Engineer: The target is phosphoglycerate mutase from Pseudomonadota: MFAFLKKIFQAKLPHAALAWQQAGNESGSAYWLYAAPVHLVLQRDSFSLAGPVPLQLDLEDAEALTRSLNTHFAADSLQFFWHQHQWFLRLQQNPHMETTHPQRAVNQDINLFLPTGSGASAWASFQNELQMLLFEHPVNIAREKQRLPTLNSIWCYGGGQLAQ

The starting nanobody is: QWQLVESGGGLVQAGGSLRLSCTASGFTNEEIIMGWYRQTAGNEREWVAFIRSEGTTRYADSVKGRFTISRDNAKNTVYLQMNSLKPEDTAVYYCAAFATDRRVGIITGSYWGQGTPVTVSS

Backbone model:
Amino acid sequence: MFAFLKKIFQAKLPHAALAWQQAGNESGSAYWLYAAPVHLVLQRDSFSLAGPVPLQLDLEDAEALTRSLNTHFAADSLQFFWHQHQWFLRLQQNPHMETTHPQRAVNQDINLFLPTGSGASAWASFQNELQMLLFEHPVNIAREKQRLPTLNSIWCYGGGQLAQ
Amino acid sequence: QWQLVESGGGLVQAGGSLRLSCTASGFTNEEIIMGWYRQTAGNEREWVAFIRSEGTTRYADSVKGRFTISRDNAKNTVYLQMNSLKPEDTAVYYCAAFATDRRVGIITGSYWGQGTPVTVSS
């Protein structure tokens, strides 16, 4: 009983917003998500999430990716951050979706863990844009040459706002 | 088997306009994102614009307000209307199509045209 309630309570916390503030930053009233670069593995007729999550980038690649994403979405009232090997996305408004922590999805069909809620369709369109920007991004071209897994998607989770 | 055929490139004076077109064939039952890239000698290809099948458009900041991408789904054709052209718009312009997995939207492949040269003279 109590363990089940503890898990439910922890799942409702604005984990990304808290982590950003605990790292010495100011989360304010914005809606924050973790935004982990990941490798999705094509299997027969599905994709699975490869671990570990997030994929690790060195400073130069993390800055290049962050710059590319923020340049592309400059007019969309959102911003990506890389900080101490963690990835964050700040949104102006609540996206009205529920997400899944990547640990629940590793090595499973990701279709079971796609975002849900009234904002899920708009998020799917945003997800497509992210994946297009990653496809043949210079960071990924370099990773292929080194026989490293490419970043072919961004896994967002832990969304919320700090209480006022 | 996917084929992309570009047309509409050429020589134009600064301040002028050109309209590029790209016809795609060979795809079925896939969500397709189509777009334009450009490349100058010695540089990497840079993104210019894209359009989704439902009509959502995005533009690089360098062309926003001057270029318009549009799509005729019945003809599987995408257009790039380029107005107020500048010498720095000189490049080979490539049409691109990105096939996505319908369920999760992952890019499963990219397809490119042969390129159409655009030269903007001062």

Analyst: All structures and effects here come from comparing predicted interfaces, not from measurements.

Engineer: The first candidate puts glutamine in place of the binder's Phe98, a CDR3 residue resting on target Met132. What happens?

Analyst: It is less likely to bind, by the model. No reliable pose emerges, but a polar amide probably suits methionine less than a ring does.

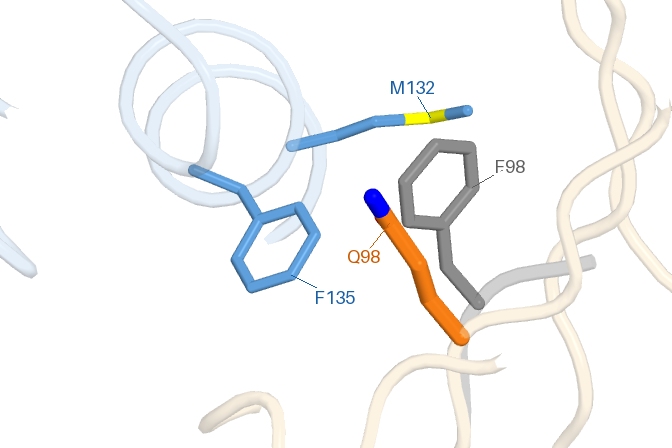
Glutamine in place of Phe98 near target Met132 and Phe135, with the old side chain gray, the new orange and the target's residues blue. Here and below, any dashes link polar atoms that lie close in one sampled model; the discussion ignores those that don't recur across predictions.

Engineer: What about alanine in place of Ile106, in CDR3, which touches target Leu40, Phe47 and Gln131?

Analyst: That is predicted to weaken binding, and the pose is uncertain. Alanine may be too small for this largely hydrophobic patch.

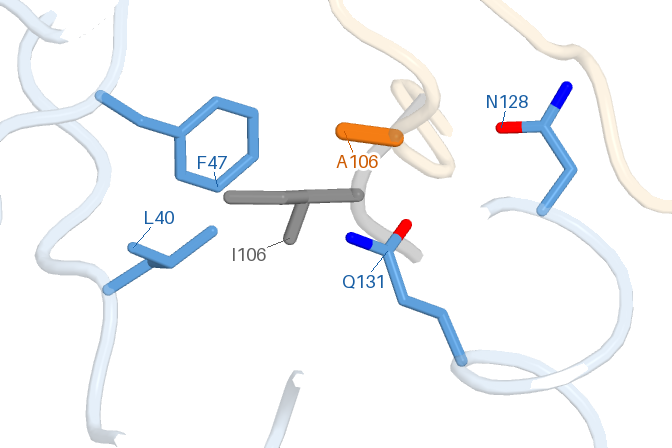
Alanine in place of Ile106, near target Leu40, Phe47, Asn128 and Gln131.

Engineer: And leucine in place of CDR1's Ile33, with glutamate in place of Phe98? Both originals touch target Met132.

Analyst: The modelled interaction gets much weaker, with no dependable pose. Burying a charge against methionine could be costly, though neither swap is isolated.

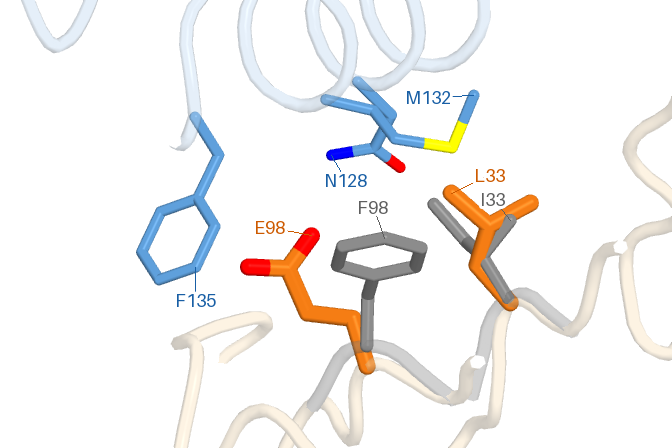
Leucine in place of Ile33 and glutamate in place of Phe98, overlaid on the baseline's pose near target Asn128, Met132 and Phe135.

Engineer: In CDR2, Phe50 lies against target Glu129 and Met132. How does isoleucine in its place fare?

Analyst: Predicted binding hardly changes, so the baseline stays. Isoleucine keeps both contacts, suggesting a ring is unnecessary. Binder Ile107 also reaches target Asn128, and binder Trp112 reaches target Glu136.

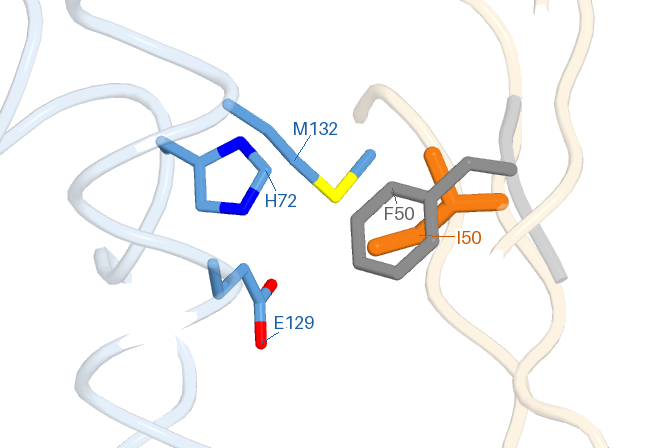
Isoleucine in place of Phe50, near target His72, Glu129 and Met132.

Engineer: Suppose CDR3 takes tryptophan in place of Asp101 and phenylalanine in place of Ile107. The aspartate touches target Phe47; the isoleucine, target Gln131, Met132 and Phe135.

Analyst: This pair is expected to hurt badly, and the binder has no clear placement. Either larger side chain might crowd the interface.

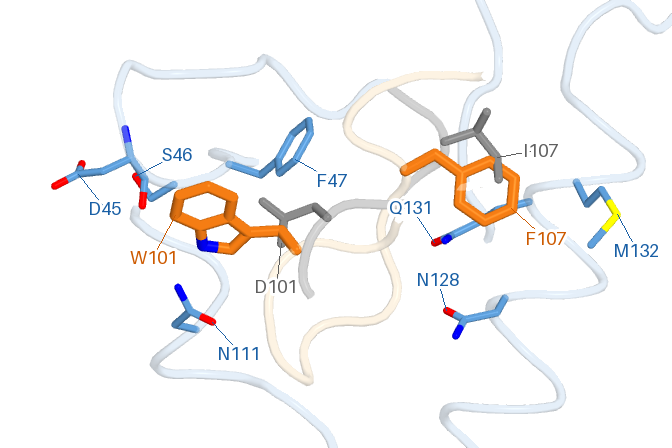
Tryptophan in place of Asp101 and phenylalanine in place of Ile107, near target Phe47, Gln131 and Met132.

Engineer: What of valine in place of Ala99, a CDR3 residue without consistent target contact?

Analyst: The candidate is far more likely to bind, by the model, and becomes the baseline. Valine makes no lasting contact either, so contacts don't explain the gain. It might steady the loop.

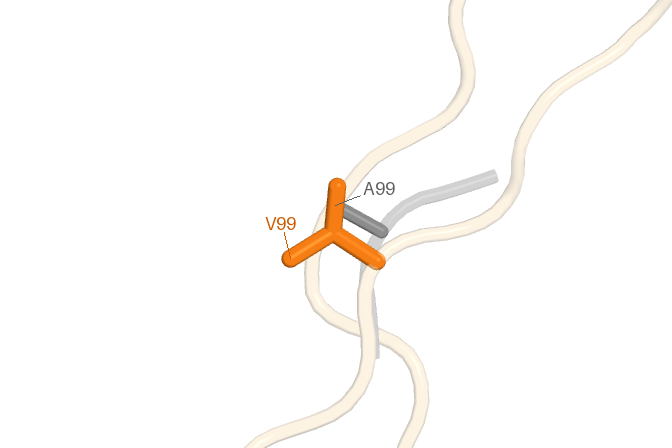
Valine in place of Ala99, with no target residue close enough to show.

Engineer: Now valine in place of Ile107? That isoleucine touches target Gln131, Met132 and Phe135, and its backbone hydrogen-bonds to Gln131.

Analyst: Predicted binding weakens sharply. Valine keeps Met132 and Phe135 but loses Gln131, which bonds instead to the backbones of binder Val104 and Gly105. Target Asn128 loses hydrogen bonds to binder Arg52 and Gly105. Isoleucine's extra carbon may help seat the loop.

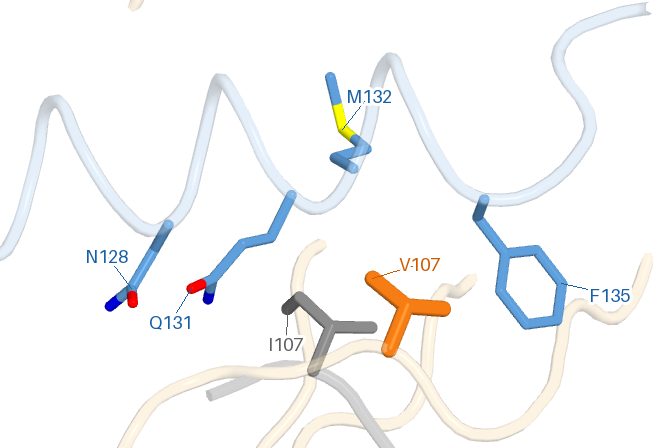
Valine in place of Ile107, near target Asn128, Gln131, Met132 and Phe135.

Engineer: How about tyrosine in place of Phe98 and leucine in place of CDR3's Ser110? The originals touch target Met132 and Phe135, respectively.

Analyst: Together they are predicted to strengthen binding, and both join the baseline. Tyrosine stays on Met132, while leucine spans target Phe135 and Glu136. Broader packing may be why, but the credit can't be divided.

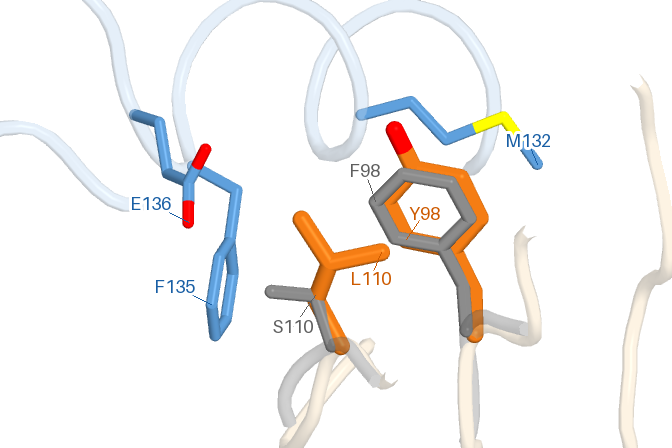
Tyrosine in place of Phe98 and leucine in place of Ser110, near target Met132, Phe135 and Glu136.

Engineer: And valine in place of Ile106, currently against target Leu40, Phe47 and Ile110?

Analyst: The modelled interaction holds level, and the baseline stands. Valine loses Ile110 but retains Leu40 and Phe47, apparently supplying enough hydrophobic bulk where alanine falls short.

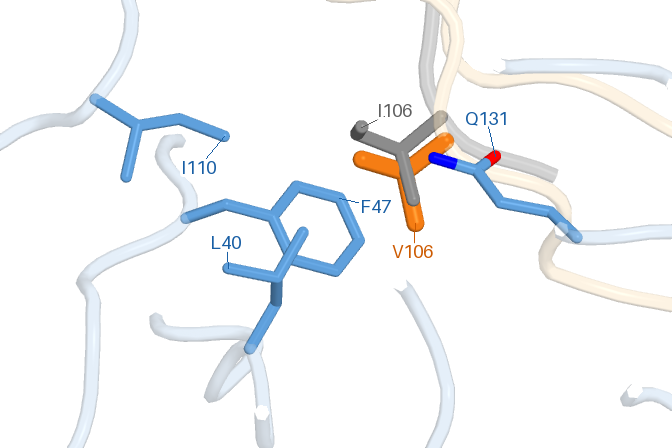
Valine in place of Ile106, near target Leu40, Phe47, Ile110 and Gln131.

Engineer: Consider valine in place of Ile33 and lysine in place of CDR2's Arg58. The isoleucine touches target Asn128 and Met132; the arginine forms salt bridges with target Asp76 and Glu129.

Analyst: That combination is expected to hurt. Lysine preserves both bridges, while valine loses Asn128. Either reduced packing or altered bridge geometry could be responsible.

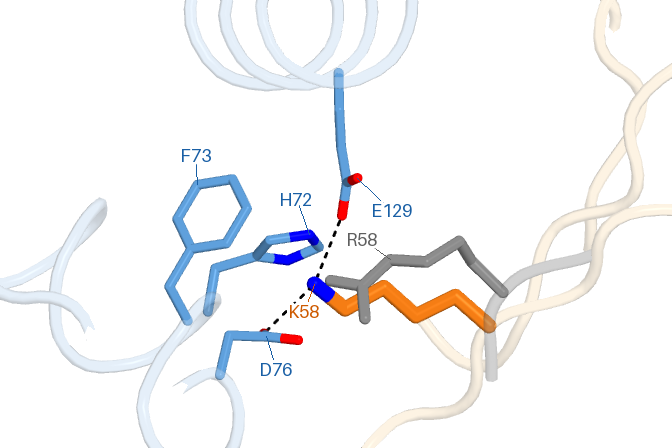
Lysine in place of Arg58, near target His72, Phe73, Asp76 and Glu129.

Engineer: What does tyrosine in place of Ile107 do, where isoleucine meets target Gln131, Met132 and Phe135?

Analyst: By the model, binding becomes much less likely, and no trustworthy pose results. Given valine's result, this site seems to need a closely matched size and shape.

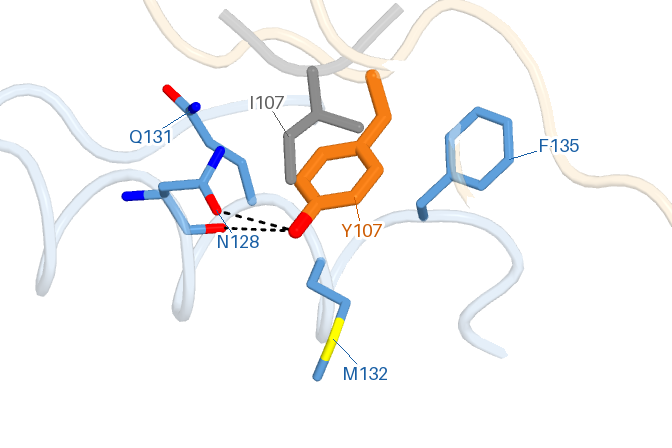
Tyrosine in place of Ile107, near target Asn128, Gln131, Met132 and Phe135.

Engineer: And leucine in place of Gly109, where CDR3 just grazes target Phe135?

Analyst: Expected binding is about the same, so glycine stays. Leucine also only brushes Phe135, probably adding little packing. Binder Arg103 gains a salt bridge to target Asp109, while binder Ile33 loses target Met132.

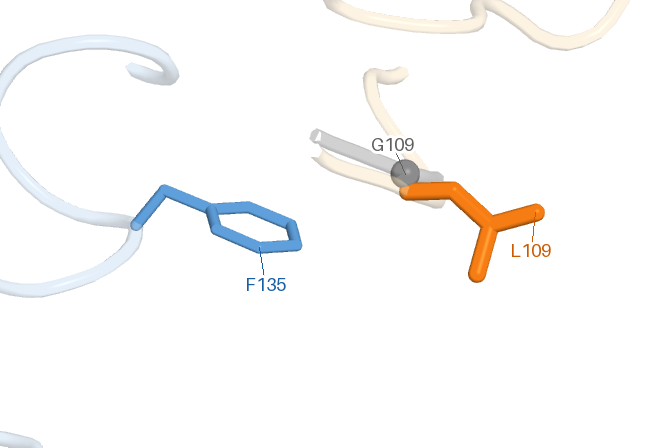
Leucine in place of Gly109, near target Phe135.

Engineer: What about phenylalanine in place of both Tyr98 and Leu110? The tyrosine touches target Met132; the leucine, target Phe135 and Glu136.

Analyst: The modelled interaction gets weaker. The same contacts remain, so they don't reveal whether the missing hydroxyl or the added ring matters.

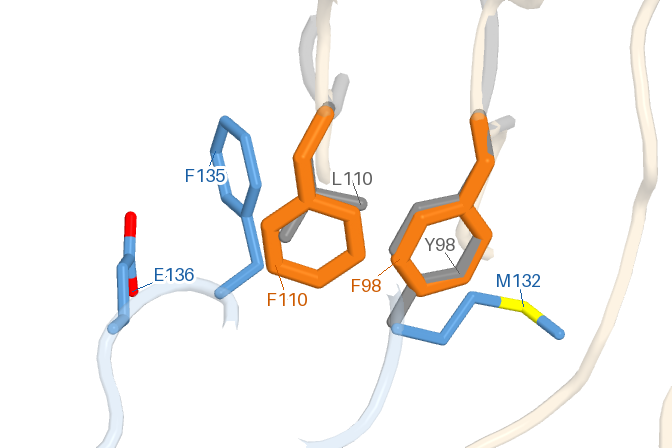
Phenylalanine in place of Tyr98 and Leu110, near target Met132, Phe135 and Glu136.

Engineer: How does glutamate in place of Ile33 fare, where isoleucine contacts target Asn128 and Met132?

Analyst: It is predicted to weaken binding greatly. Glutamate keeps only Met132, and binder Arg103 loses its hydrogen bond to target Asp45's backbone. A charge beside methionine likely sheds water without compensation.

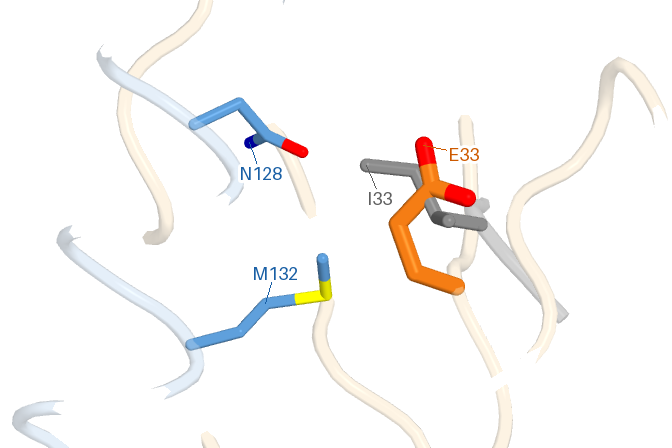
Glutamate in place of Ile33, near target Asn128 and Met132.

Engineer: Take alanine in place of Asp101, which touches target Phe47, with leucine in place of Gly109, which skims target Phe135.

Analyst: This candidate is less likely to bind, by the model. Since the leucine alone is neutral, alanine is the likelier cause. Both contacts persist, leaving the reason unclear.

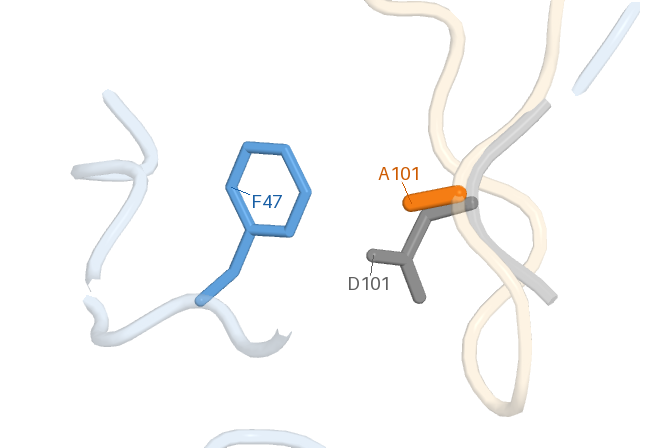
Alanine in place of Asp101, near target Phe47.

Engineer: In CDR2, Arg52 touches target Ser125 and hydrogen-bonds to target Asn128. What about tryptophan in its place?

Analyst: That swap is expected to help, and it enters the baseline. Tryptophan keeps a hydrogen bond to Asn128 and lies against target Ser125, Asn128 and Met132, so its broad ring plausibly covers this helix better. In the binder's framework, Trp47 gains a hydrogen bond to target His72, and Asp61 meets target Ala75. Binder Arg103 also bridges to target Asp109.

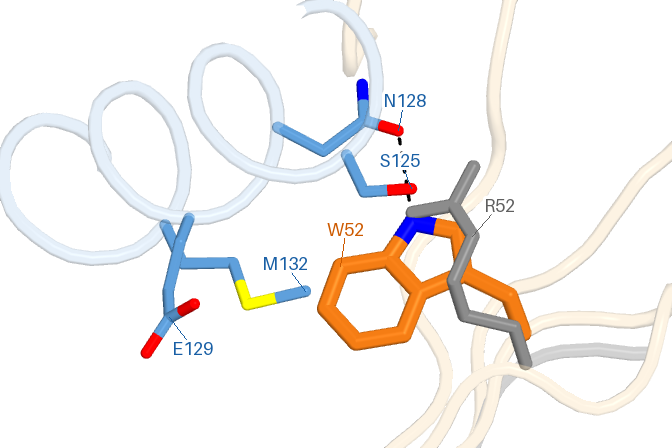
Tryptophan in place of Arg52, near target Ser125, Asn128, Glu129 and Met132.

Engineer: And serine in place of CDR3's Val104, which contacts target Phe47, Ile110, Asn111 and Leu114?

Analyst: Predicted binding barely moves, so valine remains. Serine keeps only Ile110, while binder Arg103 picks up Asn111. Valine's packing appears dispensable.

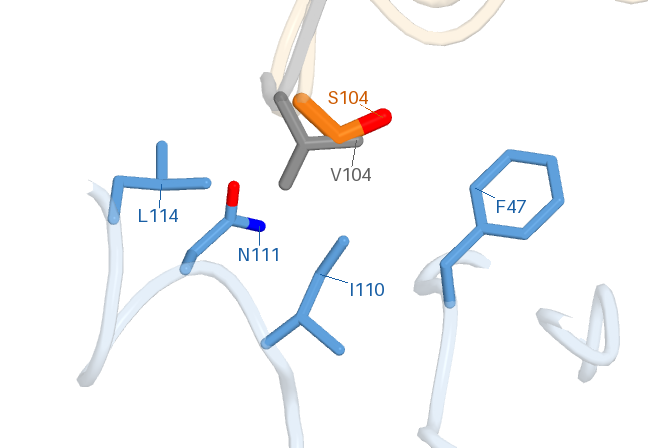
Serine in place of Val104, near target Phe47, Ile110, Asn111 and Leu114.

Engineer: What of tyrosine in place of Val104, on that same patch, plus leucine in place of Gly109, at the edge of target Phe135?

Analyst: The modelled interaction is about as strong, and the baseline is unchanged. Tyrosine touches target Ser46, Phe47, Ile110 and Asn111, while leucine remains peripheral. Target Asp109 gains a hydrogen bond from tyrosine but loses its bridge to binder Arg103, possibly an even trade.

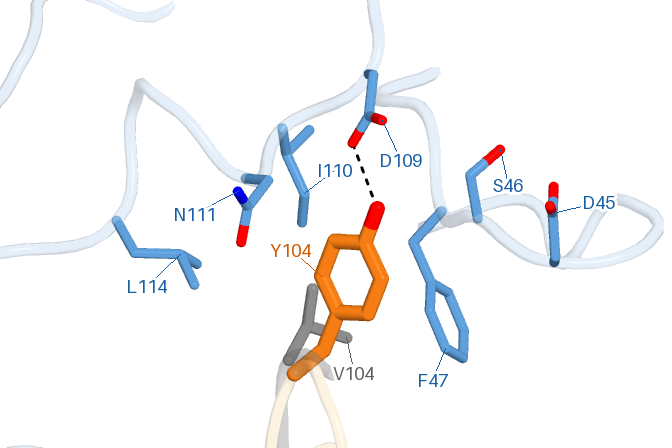
Tyrosine in place of Val104, near target Ser46, Phe47, Asp109, Ile110 and Asn111.

Engineer: Which design comes out best overall?

Analyst: The one carrying Trp52, Tyr98, Val99 and Leu110. Its interface is confidently predicted, and by the model it is far more likely to bind than the start: QWQLVESGGGLVQAGGSLRLSCTASGFTNEEIIMGWYRQTAGNEREWVAFIWSEGTTRYADSVKGRFTISRDNAKNTVYLQMNSLKPEDTAVYYCAAYVTDRRVGIITGLYWGQGTPVTVSS

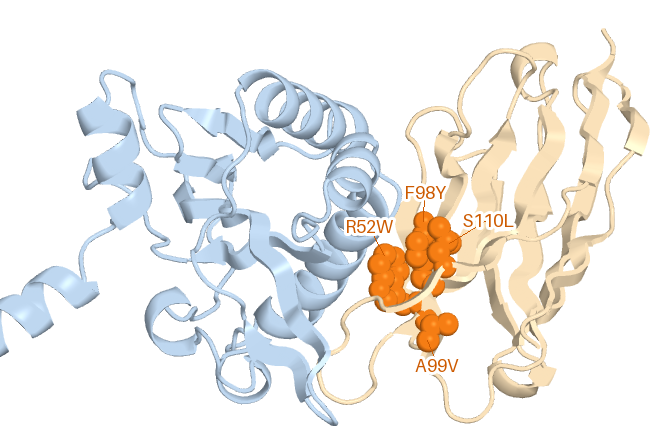
The whole final complex, target pale blue and binder pale orange, with side chains that differ from the start as orange spheres.

Engineer: So what does this target want from a binder?

Analyst: The predictions favor uncharged packing around target Met132 and its helix. On the binder, that means isoleucine at 33 and 107, phenylalanine or isoleucine at 50, tryptophan at 52, and Tyr98 paired with Leu110. They also favor isoleucine or valine at 106 against target Leu40 and Phe47, keeping binder Asp101, and valine at 99 despite its lack of steady contact. Binder Arg58 and Arg103 complement the target's acidic residues, while binder positions 104 and 109 appear tolerant.

The swaps expected to hurt include glutamate at 33, glutamine at 98, alanine at 106, and either valine or tyrosine at 107, so those are the clearest ones to avoid.